Editing a minibinder against a PIN domain-containing protein

The target, a PIN domain-containing protein from Sphingobacteriaceae: MVFKRLFADSDVLLDLLLNRDPFHFYSEILIMECFKNDIVLNTSALIIANIYYLLSRQIGAKASRKKIADLIKAVKILPLEGDIVDIALASDFPDFEDAMQFFIAERYHCDAIITRNIKDYKHSTIPVLTAEQFLRKL

The starting binder, 70 residues in three helices: NDYLEEQAKLSPAELRKQIKLFKELKSKIENSDPDDEEGKQHRMDKLDGYIKEFEKFLKKKEAEAKAAAQ

The site is mostly helical. Target Pro22, Phe25, Tyr26, Ile29 and Met32 form a largely nonpolar patch, flanked by the acidic target residues Asp21, Glu28 and Glu33. A second target helix supplies Glu132, Leu135 and Arg136. All structures and outcomes here come from computation, with nothing measured in the laboratory.

Each candidate edits the best binder so far, called the parent sequence, and is compared with it. Target residues are labelled as such, and all others belong to the binder.

Candidate 1. Tyr3 rests against target Pro22 and Tyr26 and hydrogen-bonds to the latter. What does Tyr3 to Leu do?

Result: The candidate ranks lower and is dropped. Leucine keeps both packing partners but has no hydroxyl, so the lost hydrogen bond is the likely cost.

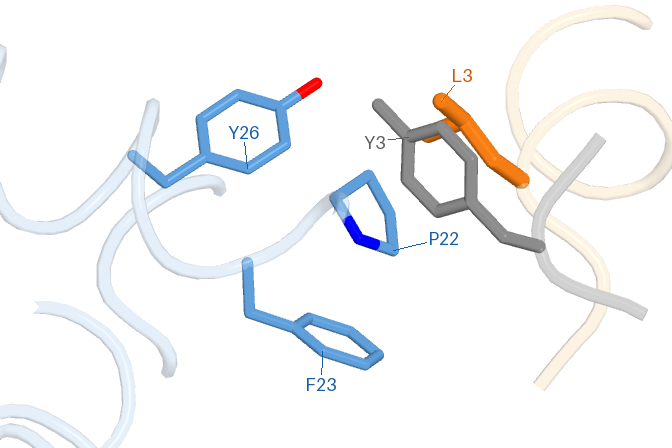
Tyr3 to Leu beside target Pro22, Phe23 and Tyr26, with the old side chain gray, the new one orange and target residues blue. Here and below, any dashes link polar atoms that lie close in one sampled model; the discussion ignores those that don't recur across predictions.

Candidate 2. Phe22 lies against target Phe25, Tyr26 and Ile29, Lys28 against target Met32, and Leu47 against target Phe25, while binder Ile29 grazes target Glu28. How do Phe22 to Ile, Lys28 to Glu, Ile29 to Thr and Leu47 to Ala fare together?

Result: They score far below the parent sequence, which stays. No reliable placement on the target emerges. Shrinking two side chains around target Phe25 may contribute, but the four edits cannot be separated.

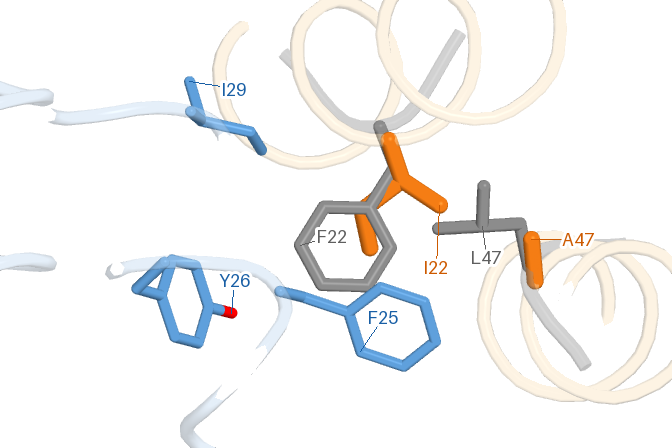
Phe22 to Ile and Leu47 to Ala, with target Phe25, Tyr26 and Ile29.

Candidate 3. Gln18 hydrogen-bonds to target Tyr26, which Phe54 only brushes. Leu25 meets target Phe25, Glu28 and Ile29, and Tyr50 hydrogen-bonds to target Asp21 while covering target Pro22 and Phe25. What follows from Gln18 to Arg, Leu25 to Phe, Tyr50 to Ile and Phe54 to Tyr?

Result: Predicted affinity falls sharply, and the edits are discarded. The modelled complex is too uncertain to show new contacts or single out a cause.

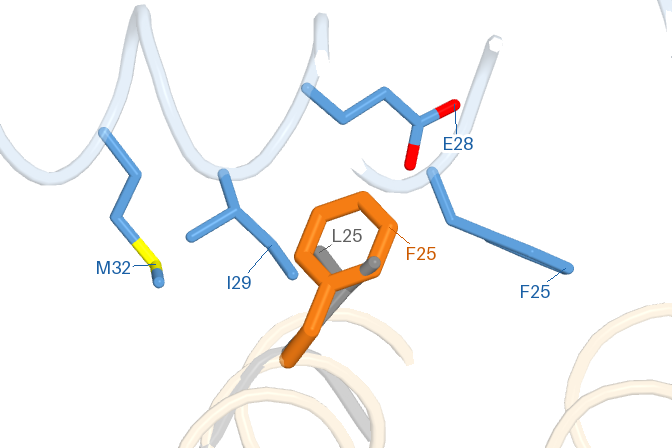
Leu25 to Phe, overlaid on the parent's pose, with target Phe25, Glu28, Ile29 and Met32.

Candidate 4. Arg43, in the third helix, forms a salt bridge with target Glu28. Does Arg43 to Lys matter?

Result: The candidate ranks higher and becomes the parent sequence. Lys43 keeps the salt bridge and also packs against target His24, Phe25 and Glu28. Its slimmer tip probably lets the hydrocarbon chain settle against the rings.

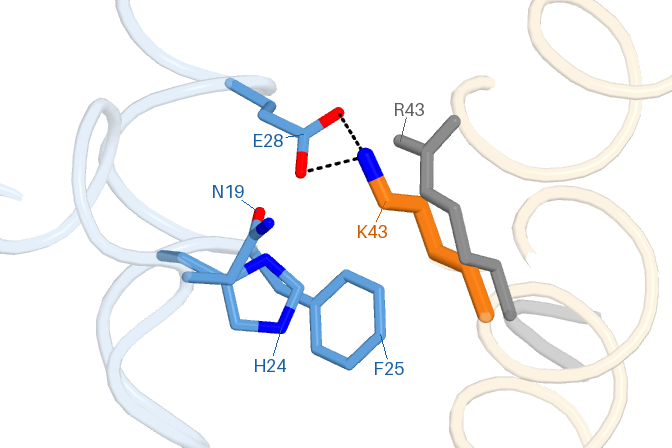
Arg43 to Lys, with target Asn19, His24, Phe25 and Glu28.

Candidate 5. Leu21, in the second helix, now sits against target Ile29 and Glu33. What happens with Leu21 to Tyr?

Result: This is expected to be a much weaker binder, so Leu21 stays. Its position on the target is uncertain, but a bulky ring with a polar tip plausibly fits poorly in the leucine's space.

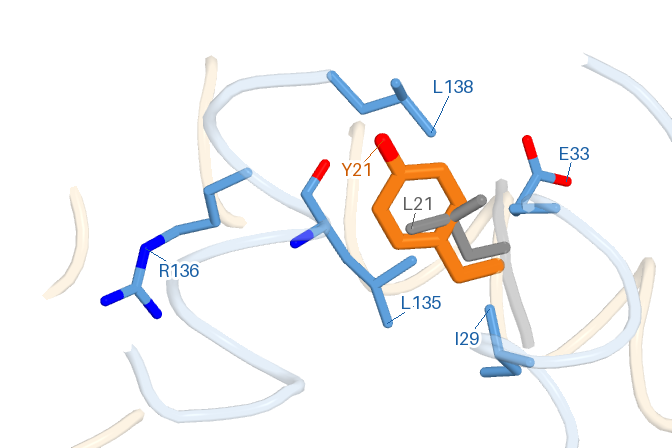
Leu21 to Tyr, overlaid on the parent's pose, with target Ile29, Glu33 and Leu135.

Candidate 6. Gln18 touches target Tyr26, Lys43 pairs with target Glu28, Leu47 meets target Phe25, and Lys56 has no regular partner. What is the effect of Gln18 to Asn, Lys43 to Leu, Leu47 to Met and Lys56 to Glu?

Result: The set ranks far lower and is dropped. The binder docks differently, with Leu43 on target Leu135 and Arg136, Met47 on target Ile29, Asn18 skimming target Met32, and Glu56 still unengaged. Losing the salt bridge may help dislodge it, though no edit is isolated.

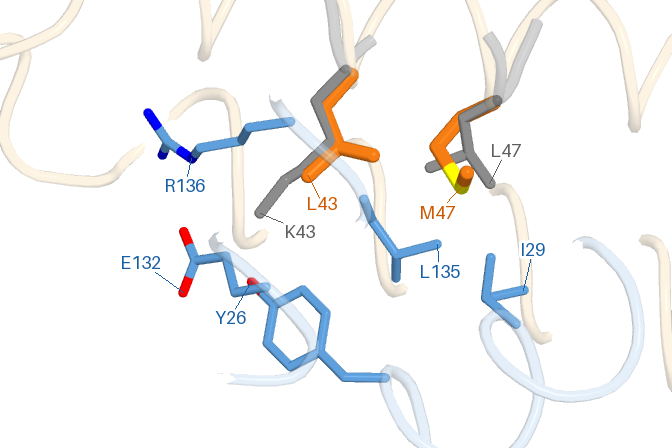
Lys43 to Leu and Leu47 to Met, with the binders superimposed, near target Ile29, Leu135 and Arg136.

Candidate 7. Glu24 lies near the like charge of target Glu33 and forms a salt bridge with target Lys36. How does Glu24 to Met compare?

Result: It scores far below the parent sequence, and Glu24 remains. Met24 only grazes target Leu135. Packing also disappears between Glu14 and target Arg136, Leu21 and target Glu33, and Phe22 and target Tyr26. The glutamate may help align the second helix despite the nearby repulsion.

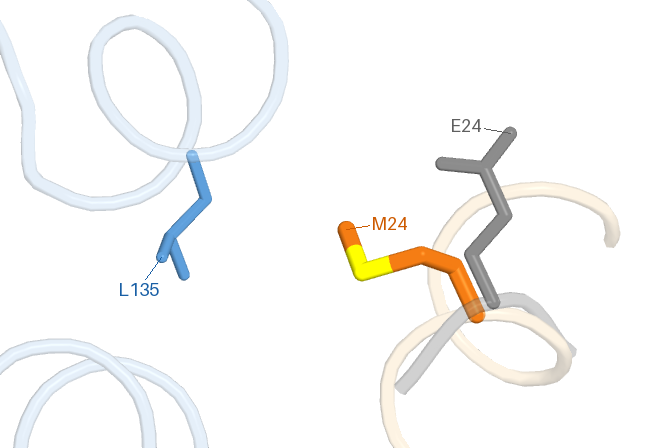
Glu24 to Met, with the binders superimposed, near target Leu135.

Candidate 8. Tyr3 and Tyr50 hydrogen-bond to target Tyr26 and Asp21 respectively, Lys43 lies along target His24, Phe25 and Glu28, and Asp48 makes no lasting contact. Where do Tyr3 to Phe, Lys43 to Arg, Asp48 to Ser and Tyr50 to Phe leave the design?

Result: Predicted affinity falls, and the parent sequence stands. Both phenylalanines still pack but lose the hydrogen bonds, although Gln7 gains one to target Tyr26. Arg43 keeps only the salt bridge, and Ser48 stays clear. Arginine has already ranked below lysine here, so the missing hydroxyls cannot be assigned a separate cost.

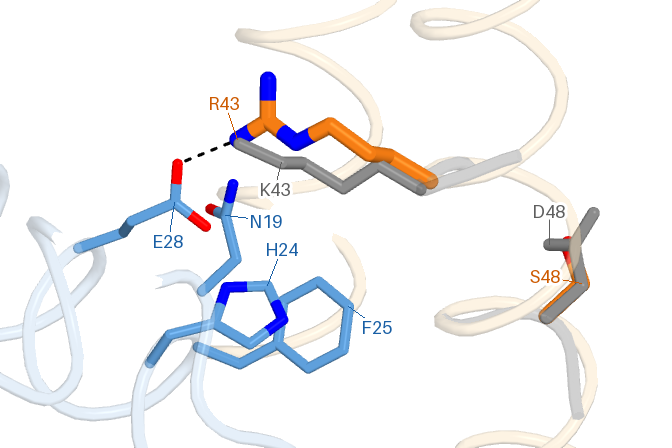
Lys43 to Arg and Asp48 to Ser, with target His24, Phe25 and Glu28.

Candidate 9. Leu47 leans on target Phe25 from the third helix. What does Leu47 to Phe bring?

Result: The candidate ranks far lower, so leucine is retained. Phe47 still meets target Phe25, while distant Glu14 stops packing against target Arg136. The larger ring might tilt the binder, but the contacts do not explain so large a drop.

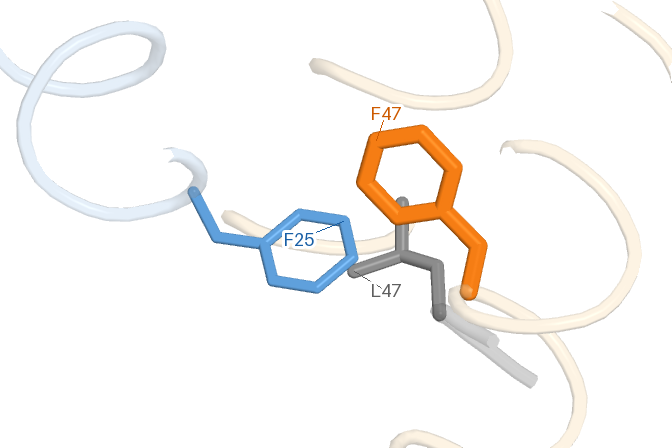
Leu47 to Phe beside target Phe25.

Candidate 10. Tyr3 still touches target Pro22 and hydrogen-bonds to target Tyr26. How does Tyr3 to Leu fare with Lys43 present?

Result: It again scores below the parent sequence and is set aside. Leu3 packs without the hydrogen bond, and Tyr50 loses its packing against target Asp21. Gln7 bonds to target Tyr26 and Glu24 reaches target Met32, apparently without making up the difference.

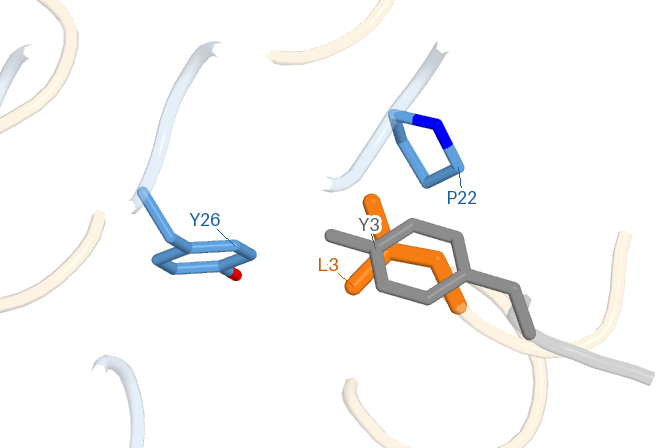
Tyr3 to Leu, with target Pro22 and Tyr26.

Candidate 11. Lys43 combines a salt bridge to target Glu28 with packing against target His24 and Phe25. What comes of Lys43 to Ala?

Result: Predicted affinity falls steeply, and Lys43 stays. Alanine scarcely reaches target Phe25 and carries no charge. This single edit suggests that the lysine's reach and charge together matter a great deal.

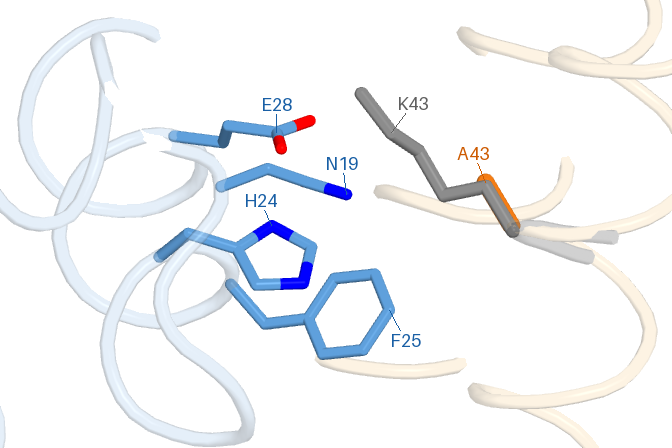
Lys43 to Ala, with target Asn19, His24, Phe25 and Glu28.

Candidate 12. Tyr3 contacts target Pro22 and Tyr26, Glu5 has no consistent partner, Leu21 contacts target Ile29 and Glu33, and Lys43 pairs with target Glu28. How do Tyr3 to Leu, Glu5 to Asp, Leu21 to Ile and Lys43 to Leu rank?

Result: They rank far lower, yield no dependable model of the complex, and are discarded. Earlier single edits make the losses of Tyr3 and Lys43 plausible contributors, but their shares are unknown.

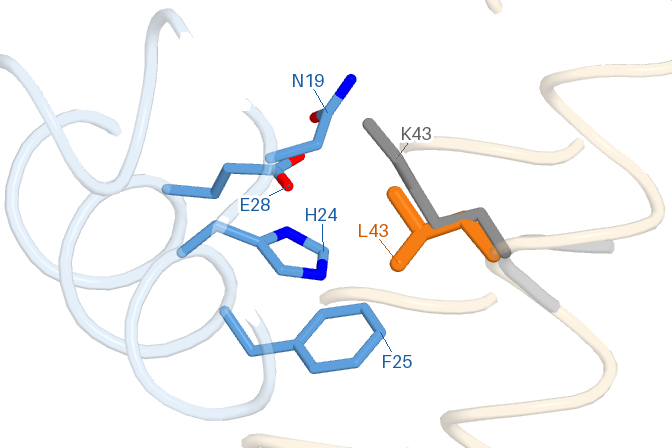
Lys43 to Leu, overlaid on the parent's pose, with target His24, Phe25 and Glu28.

Candidate 13. Lys28, in the second helix, lies against target Met32. What changes with Lys28 to Tyr?

Result: The candidate is expected to be a stronger binder and becomes the parent sequence. Tyr28 keeps the contact with target Met32, which Leu25 now shares, while Phe22 leaves target Tyr26. An aromatic face probably suits methionine's nonpolar, sulfur-containing side chain better than a flexible, charged lysine does.

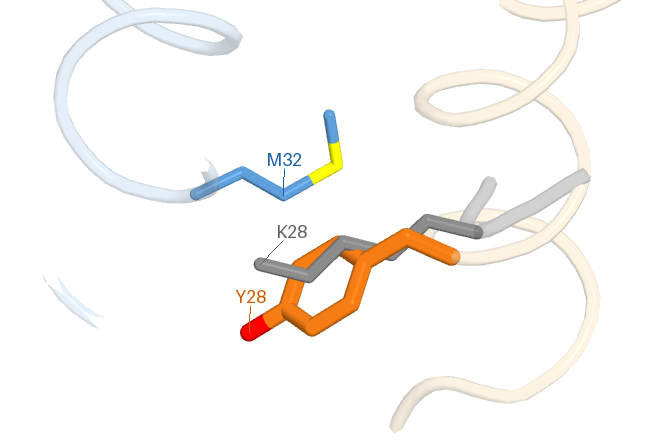
Lys28 to Tyr beside target Met32.

Candidate 14. Leu25 sits centrally, among target Phe25, Glu28, Ile29 and Met32. What is the outcome of Leu25 to His?

Result: Predicted affinity rises, and the edit is carried forward. His25 packs against target Glu28 and Ile29 and hydrogen-bonds to that glutamate. Elsewhere, Tyr3 reaches target Phe23, Gln18 trades packing against target Tyr26 for hydrogen bonds to target Tyr26 and Glu132, and Lys17 loses its bonds to the backbone of target Leu135 and Leu138. Histidine likely suits this boundary between acidic and nonpolar surface, though the wider rearrangement may also count.

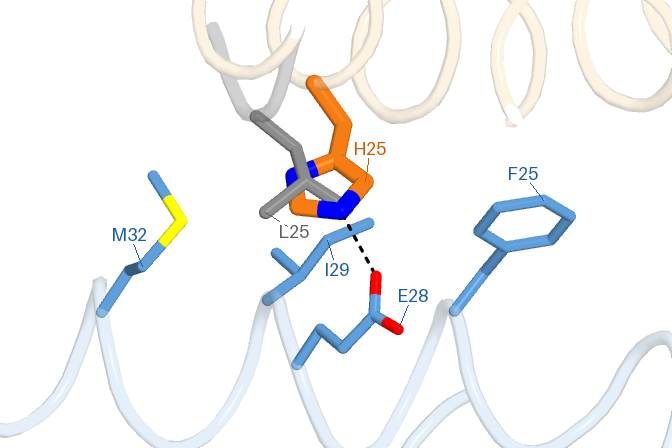
Leu25 to His, with target Phe25, Glu28, Ile29 and Met32.

Candidate 15. In this parent sequence, Phe22 nestles against target Phe25, Tyr26 and Ile29. How does Phe22 to Trp do?

Result: It ranks lower, leaving Phe22 in place. Trp22 keeps both aromatic partners but loses target Ile29, and Gln7 and Gln18 let go of target Glu132. Leu10, Gln18 and His25 gain packing against target Arg136, Tyr26 and Met32 respectively. The bigger ring seems to shift the interface into a less favorable fit.

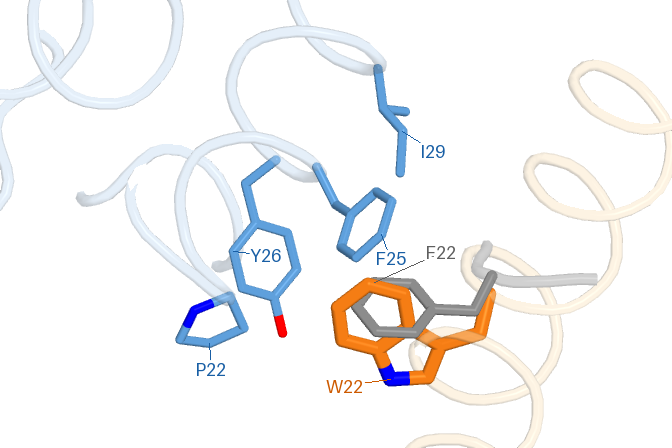
Phe22 to Trp, with target Pro22, Phe25, Tyr26 and Ile29.

Candidate 16. Ala63, late in the third helix, has no persistent contact with the target. Does Ala63 to Lys make a difference?

Result: The candidate scores about level with the parent sequence, which is kept. Lys63 also finds no partner, the likely reason so little changes. His25 loses its packing against target Glu28 without evident cost.

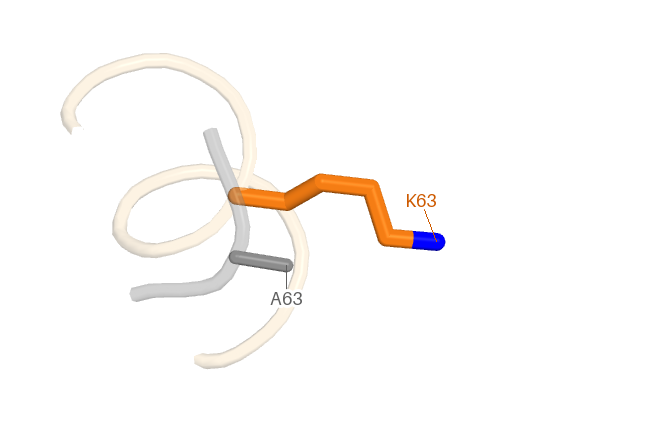
Ala63 to Lys, with no target residue near enough to draw.

Candidate 17. Lys46 packs against target Asp21 and Phe25 and forms a salt bridge with that aspartate. What does Lys46 to Thr do?

Result: A weaker binder is expected, so Lys46 remains. Thr46 touches only target Phe25. Gln18 also loses its hydrogen bond to target Glu132, and Leu21 and Phe22 come away from target Ile29. The salt bridge probably helps seat the neighboring helix as well as its own.

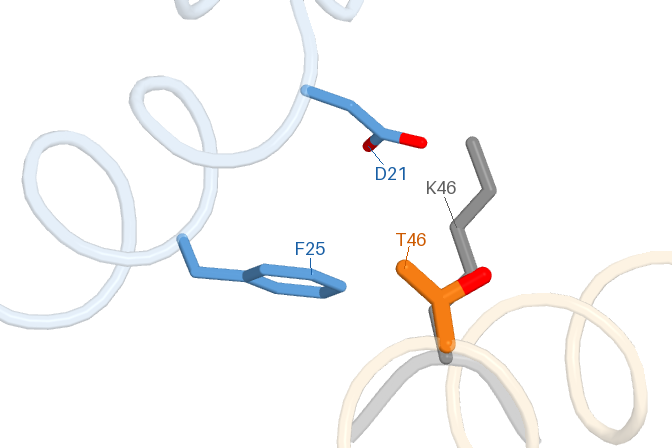
Lys46 to Thr, with target Asp21 and Phe25.

Candidate 18. Gln7 hydrogen-bonds to target Glu132, and Gln18 to target Tyr26 and Glu132, while Gly39 and Glu64 have no stable target partners. What do Gln7 to Glu, Gln18 to Asn, Gly39 to Leu and Glu64 to Lys do together?

Result: The candidate scores above the parent sequence, and all four edits are kept. Asn18 holds the bond to target Glu132, Leu39 brushes target Asn19, and Lys64 stays clear. Glu14 gains a salt bridge with target Arg136, which may help. However, Glu7 puts a like charge near target Glu132 and Leu21 loses target Leu135, so the contacts do not fully explain the gain, and no single edit can be credited.

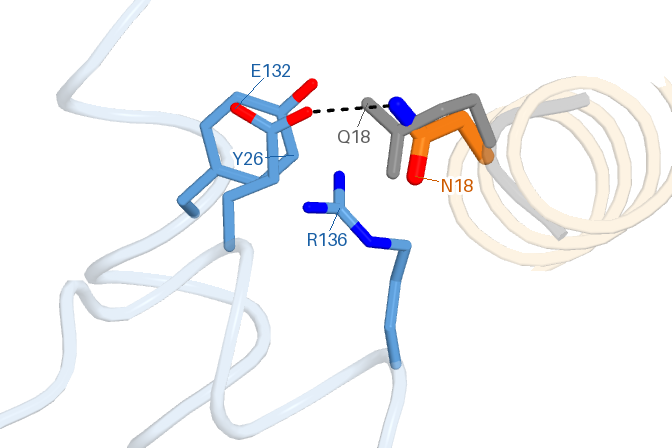
Gln18 to Asn, with target Tyr26, Glu132 and Arg136.

Candidate 18 is the best design overall, ranking far higher than the start with a confidently predicted interface. It adds its four edits to Arg43 to Lys, Lys28 to Tyr and Leu25 to His.

Its sequence: NDYLEEEAKLSPAELRKNIKLFKEHKSYIENSDPDDEELKQHKMDKLDGYIKEFEKFLKKKEAKAKAAAQ

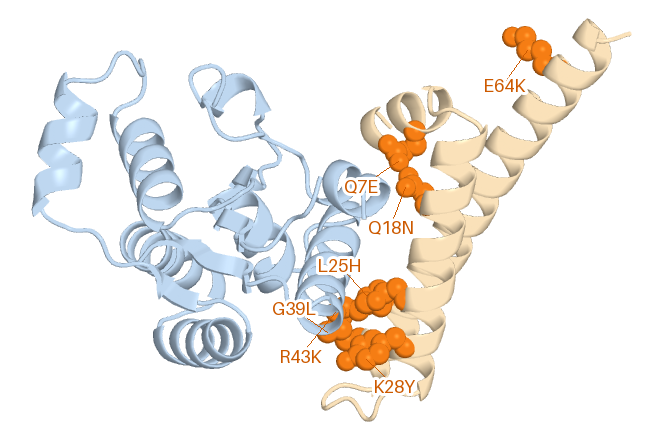
The whole final complex, with the target pale blue, the binder pale orange and side chains that differ from the start as orange spheres.

For this target, the predictions favor a closely fitted nonpolar center: Phe22 against target Phe25, Tyr26 and Ile29, Leu21 against target Ile29, and Leu47 against target Phe25. Beside it they favor an aromatic Tyr28 on target Met32, and Tyr3, which both packs against target Tyr26 and hydrogen-bonds to it.

Along the acidic rim, they favor side chains that combine packing with a polar interaction. Lys43 and His25 serve target Glu28, and Lys46 and Tyr50 serve target Asp21. Asn18 and Glu14 engage target Glu132 and Arg136 respectively, though positions 14, 18 and 50 are never tested alone.

The predictions argue against larger aromatic side chains at binder positions 21, 22 and 47, short uncharged ones at 43 and 46, and leucine at 3. They also favor glutamate over methionine at 24, even with target Glu33 close by.